Our target is a MSMEG_0570 family protein, with this sequence: MPEINFKIQWPDGKQETCYSPSLVVKKYFESGECYTVSDFVARSREALTIASDRVQAKYGFPCSRAIGQLQRIETTAKRYDASSDKQVTFLGFE

We start from this minibinder: DNSYSNLYVNLLVFKMKDGSWMLHVEEKDGNTRREMYRRFKSKKDALRFGRKLLRKFIKKYGDRFLIVFSVWDYKNRSFTPVYPQ

The predicted pose of the binder on its target:
């Protein structure tokens, strides 16, 4: 399965290289676009759970690395108010 | 580095199709990445072992790392956090 990384910048300027075991993540993000933190989390949740489901369908168990990536995204996002207008910048795929 | 991608520990417990429970541990320390899978017959045993590891990692790494432990719920596609107690 082709895996891909994507790079983001959190509102405080910190960057993160995120992992996906599937190219499906390309359907959820556009390079150079900004998303509110809550919108970024929602898109990440959908993309990474679908990516994990594809691994599970092929190999019989979920991609724990993808679910761990989602967990880190959600944990980091909790540093921001759910109603915040602060944005994550999607920097691109790697 | 100002990146979260380099310093973290993830512990994840999830139920397997055969009814057993898996603990996945992913540890990233700079460029070194390690992972471990361990199967348990019960959720209770997976969480007990995972909490021991969680306490160890908190002591080893402290605030320098993002350290998270959760149970993944397939039905609801959601996390339930697990604390060291």
């Amino acid at each position: 399965m082709p895996e891909i990384n994507f790079k983001i910048q959190w509102p405080d300027g910190k960057q993160e290289t995120c992992y996906s075991p599937s190219l499906v993540v390309k359907k959820y993000f556009e390079s150079g676009e900004c998303y509110t933190v809550s919108d970024f989390v929602a898109r990440s949740r959908e993309a990474l759970t679908i990516a994990s489901d594809r691994v599970q369908a092929k190999y019989g168990f979920p991609c724990s690395r993808a679910i761990g990536q989602l967990q880190r995204i959600e944990t980091t996002a909790k540093r921001y108010d759910a109603s915040s207008d602060k944005q994550v910048t999607f920097l691109g795929f790697e | 580095d100002n990146s979260y991608s380099n310093l973290y520990v993830n512990l994840l417990v999830f139920k397997m199709k055969d009814g057993s429970w898996m603990l996945h541990v992913e540890e990233k320390d700079g460029n070194t990445r390690r992972e471990m899978y361990r199967r348990f017959k019960s959720k209770k045993d997976a969480l007990r072992f995972g909490r021991k590891l969680l306490r160890k990692f908190i002591k080893k790494y402290g605030d320098r790392f993002l350290i998270v432990f959760s149970v993944w719920d397939y039905k609801n596609r959601s996390f339930t956090p697990v604390y060291p107690q």

Every structure and outcome here is a computed prediction, untested by experiment.

The first candidate makes three mutations in the binder: S5->T, K17->R and W72->F. All told, this variant is predicted to bind more weakly. W72 touches the target's T49 and I67, whereas the smaller phenylalanine reaches only I67. Binder position 5 also lets go of target T17, and F14 of target P62. The lost packing plausibly explains the drop, and the starting design remains our parent.

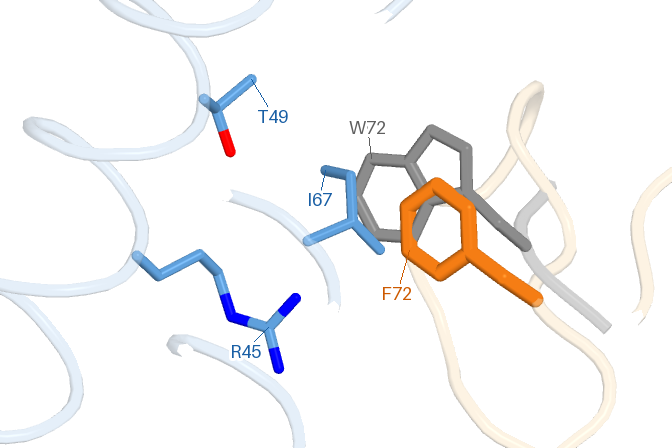
W72->F, old side chain gray and new orange, with target R45, T49 and I67 in blue. Here and below, any dashes link polar atoms that lie close in one sampled model; the text follows the consensus of the predictions, so the two can differ.

With F14->Y and R77->E in place, the target is predicted to be engaged about as well as by the parent. The new hydroxyl hydrogen-bonds to target S64, while reversing the charge at 77 removes a salt bridge to target D53. Gain and loss may cancel, and we keep neither mutation.

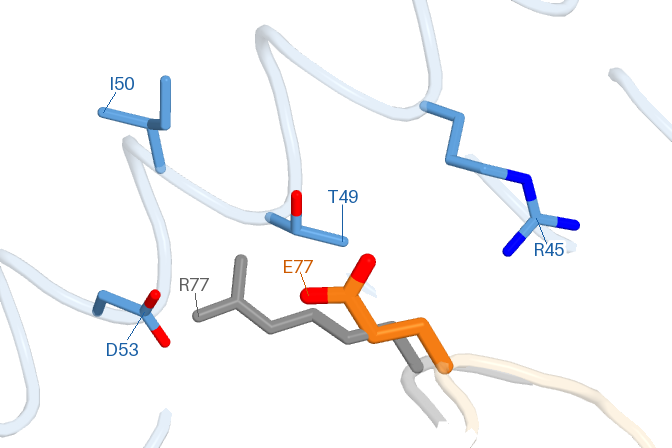
R77->E beside target R45, T49 and D53.

Next come N10->Y, F14->L and E26->Y. Honestly, this mutant looks like a step backward in predicted binding. N10 hydrogen-bonds to the target's Q71 and R72, and E26 pairs with its R65 and R72. The bulky, uncharged tyrosines keep none of those bonds, and the binder shifts position. Leucine's broader contact apparently cannot compensate.

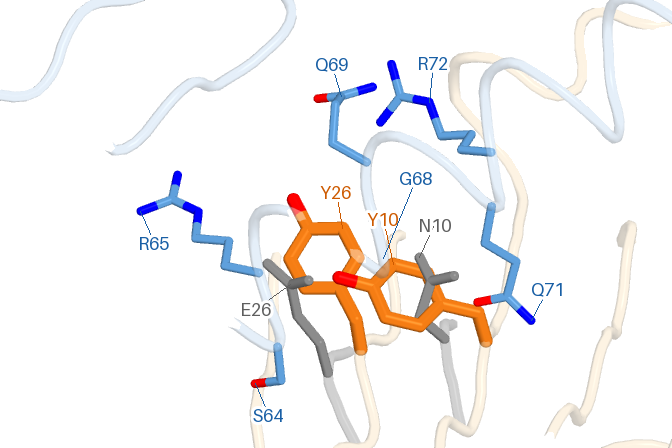
N10->Y and E26->Y with target R65, Q71 and R72.

Following Y8->D, N10->Q and S70->H, the binder is expected to hold the target far less tightly. Q10 and H70 still hydrogen-bond to target Q71, but positions 8, 10 and 66 lose their grip on target R72, and E26 loses its salt bridge to target R65. Satisfying the target's glutamine seems insufficient when its arginines are neglected.

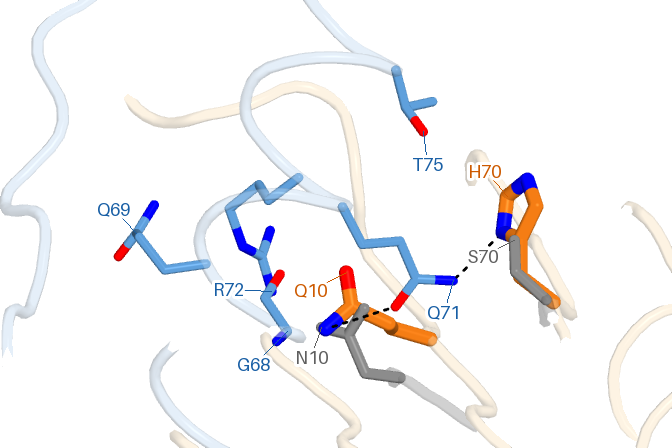
N10->Q and S70->H near target G68, Q71 and R72.

The candidate with N2->I, R33->Y and Y37->R is classed as roughly neutral for predicted affinity. Tyrosine removes the positive charge beside target R65 but gives up most contact with it, and the binder's position 2 drifts from target K14. Position 37 only grazes target S64 either way. The parent stays.

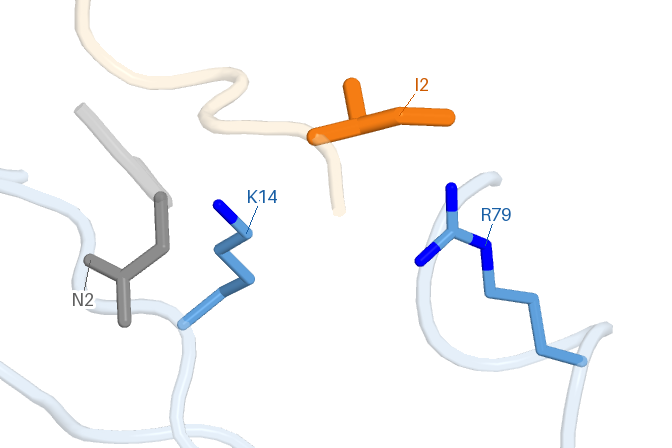
N2->I near target K14 and R79, with the old binder laid onto the new pose.

L12->F, H24->S and W72->I, when placed in the parent, shift modelled binding unfavorably. On the first strand, F12 covers more target helix, adding G68 and Q71. But little S24 scarcely reaches target S64, I72 misses target T49, and E26 loses its salt bridge to target R72. Extra bulk at one spot apparently doesn't repay these losses.

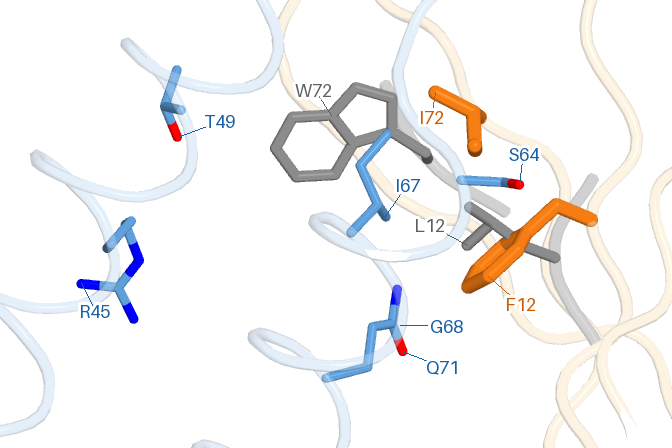
L12->F and W72->I against target T49, S64, I67 and Q71.

Now take N10->E, L12->Y and R33->E. All told, this variant is predicted to bind far more weakly. No reliable bound arrangement emerges, so we have no new contacts to explain the result. In the parent, N10 and L12 lie directly against a target helix, where added charge or bulk could be hard to fit.

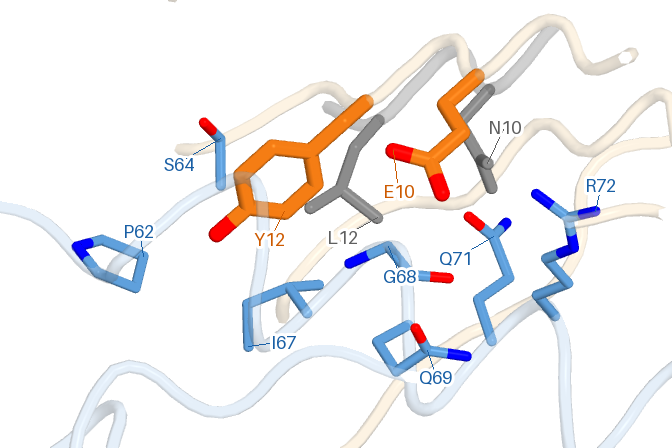
N10->E and L12->Y with target S64, I67, Q71 and R72.

With L66->F, W72->L and R77->K in place, predicted engagement is far worse than the parent's. Lysine preserves the salt bridge to target D53, and F66 adds target T75. Leucine at 72, however, leaves the target's T49 and I67 for P62. Binder N10 also loses its bond to target Q71, and E26 its pairing with target R72, suggesting a disturbance across the sheet.

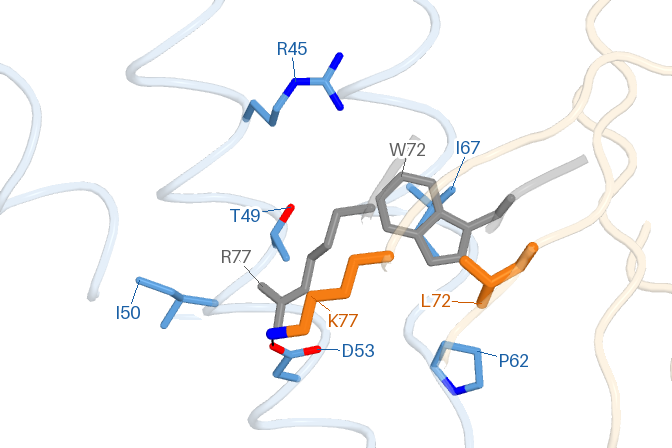
R77->K and W72->L among target T49, D53, P62 and I67.

Then we have Y8->P and F14->Y. Honestly, this mutant looks like an improvement in predicted binding. Y14 keeps its ring against target P62 and adds a hydrogen bond to target S64. Proline largely releases target R72, but its loop neighbor L7 now bonds to that arginine through the backbone and nestles against it and target T75. Proline may be reshaping the loop, though we can't apportion credit. Both mutations enter the new parent.

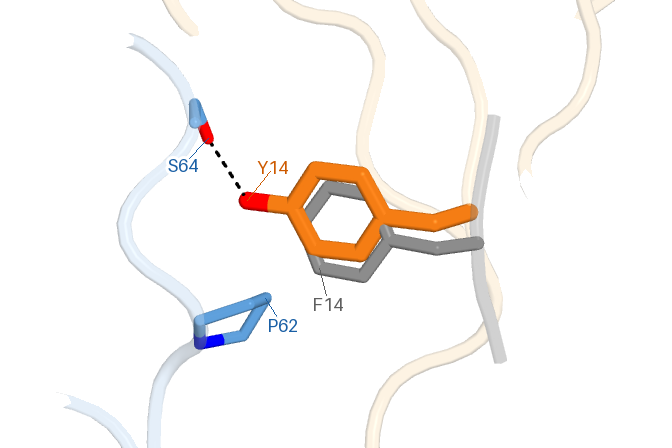
F14->Y beside target P62 and S64.

Following L7->Q, Y74->Q and S78->T, the binder is expected to hold the target more tightly. Q7 retains leucine's contacts and adds hydrogen bonds to the target's T76 and R72 backbone. In another loop, Q74 stays against target P62 and bonds to target Q56. Glutamine seems suited to these polar spots, since it can both pack and bond. Position 78 makes no lasting contact before or after. We carry all three forward.

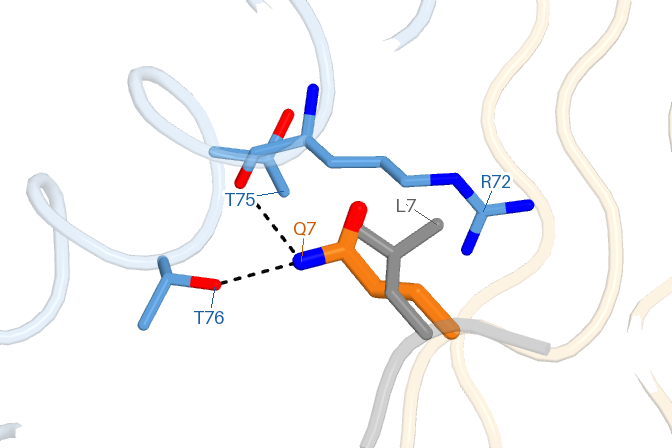
L7->Q with target R72, T75 and T76.

For H24->F, Y37->N and R77->K, the computed classification is affinity-enhancing. On the second strand, F24 spans the target's S64 and R65, where histidine met only S64. K77 keeps the salt bridge to target D53, and binder N10 regains its hydrogen bond to target Q71. These gains may outweigh the packing that position 37 loses at target S64 and position 77 at target T49. This candidate becomes the parent.

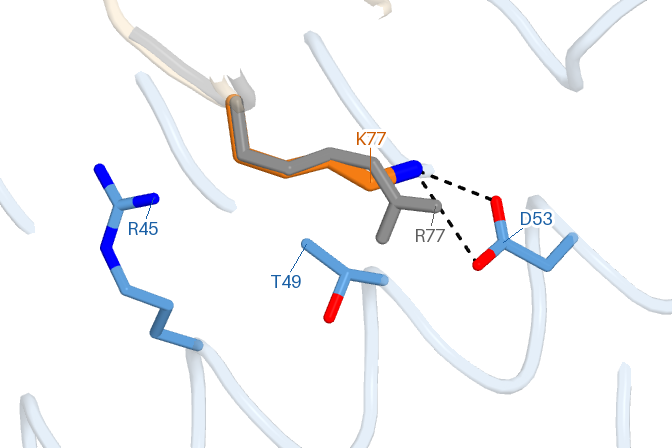
R77->K beside target R45, T49 and D53.

P8->K, L12->F and R33->E, when placed in this parent, shift predicted binding very unfavorably. F12 again broadens its contact, but lysine brings a positive charge up to target R72, and binder Q7 loses its hold on that arginine. E33 leaves the interface. Disruption of the loop is one plausible cause.

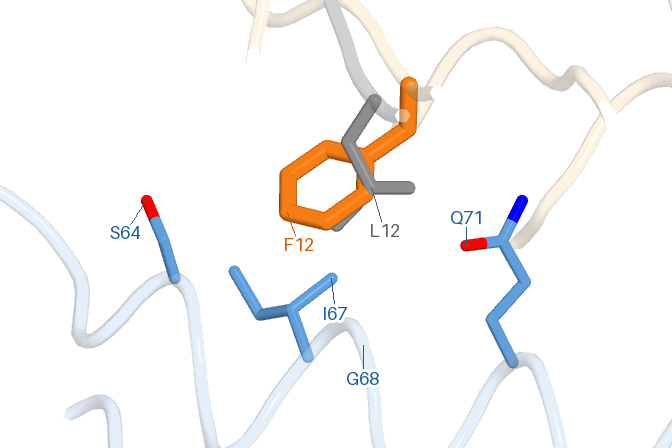
L12->F against target S64, I67, G68 and Q71.

Consider E26->Y, R33->L and F79->L. All told, this variant is predicted to bind much more weakly. Tyrosine again forfeits the salt bridges to target R65 and R72, and L33 finds no stable partner. On the fifth strand, F79 lies across the target's I67, L70, Q71 and E74, while the smaller leucine reaches only L70 and Q71. Charge pairing and packing probably both suffer.

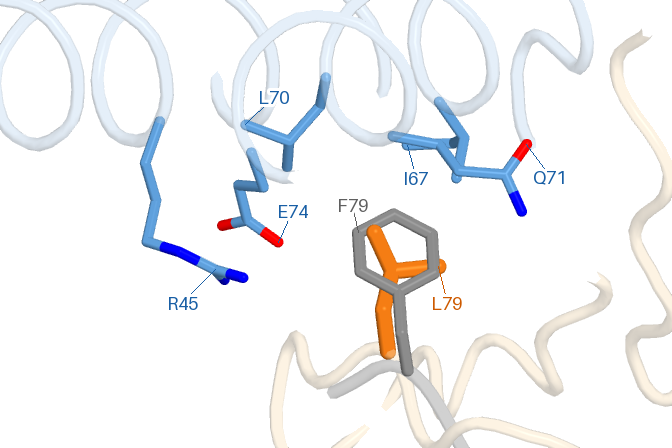
F79->L with target I67, L70, Q71 and E74.

With R33->D and V68->Y in place, modelled engagement is far worse than the parent's. D33 leaves target R65, although binder E35 picks up a salt bridge there. On the fourth strand, tyrosine trades target Q71 for T75, and the binder's N10, L11 and L12 all lose contacts with Q71. The larger ring may crowd this region.

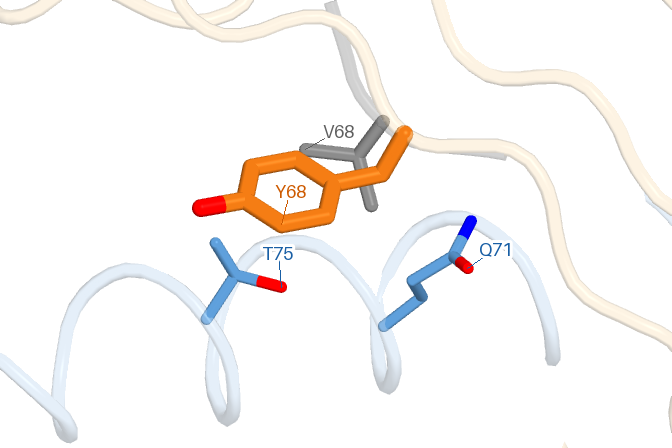
V68->Y near target Q71 and T75.

Now for P8->V, Q74->F and F79->L. Honestly, the prediction looks like a big step backward. Valine contacts target R72, but binder Q7 loses its bonds there, as it did when lysine replaced the proline. F74 cannot make glutamine's hydrogen bonds to target D53 and Q56, and L79 again misses target I67 and E74. Any of these could contribute.

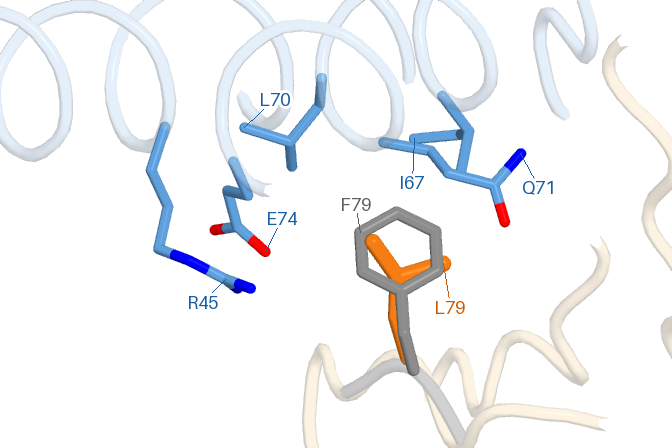
F79->L beside target R45, I67, L70 and E74.

Following R33->W and F69->L, the binder is expected to hold the target far less tightly. Position 33 moves from target R65 to R72, and binder Q7 loses hydrogen bonds to target R72 and T76, so tryptophan may interfere with the loop. Position 69 hardly meets the target to begin with, and its contacts don't explain the drop.

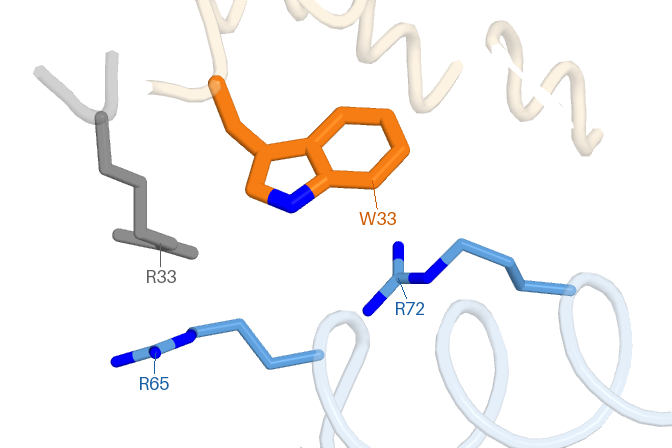
R33->W with target R65 and R72.

The best design overall therefore carries L7->Q, Y8->P, F14->Y, H24->F, Y37->N, Y74->Q, R77->K and S78->T, and is predicted to bind far better than the start. Here is its sequence: DNSYSNQPVNLLVYKMKDGSWMLFVEEKDGNTRREMNRRFKSKKDALRFGRKLLRKFIKKYGDRFLIVFSVWDQKNKTFTPVYPQ

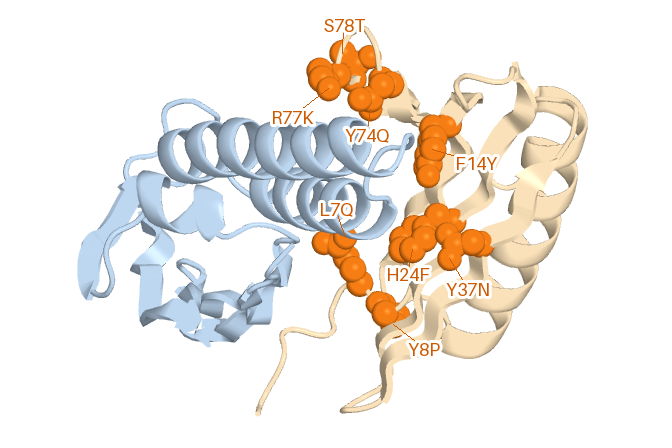
The final complex, target pale blue and binder pale orange, with side chains that differ from the start as orange spheres.

So what does this target want? Mutations always came in groups, so individual preferences are inferences. The predictions favor a sheet that covers the target's helix from S64 onward, with large aromatics at binder W72 and F79 against target I67 and L70, and Y14 and F24 around target S64. Near target Q71, they favor modest side chains: polar N10 and S70, and aliphatic L12 and V68.

They also favor matched charges, with binder E26 between target R65 and R72, and lysine or arginine at 77 facing target D53, although one neutral candidate lacks that pair. In the binder's loops, they favor hydrogen-bonding glutamines at 7 and 74, with proline at 8.

The predictions argue against shrinking binder positions 72 or 79, enlarging 10, 12 or 68, and replacing E26 or P8. And although binder R33 sits beside a like charge, no candidate that replaces it improves predicted binding.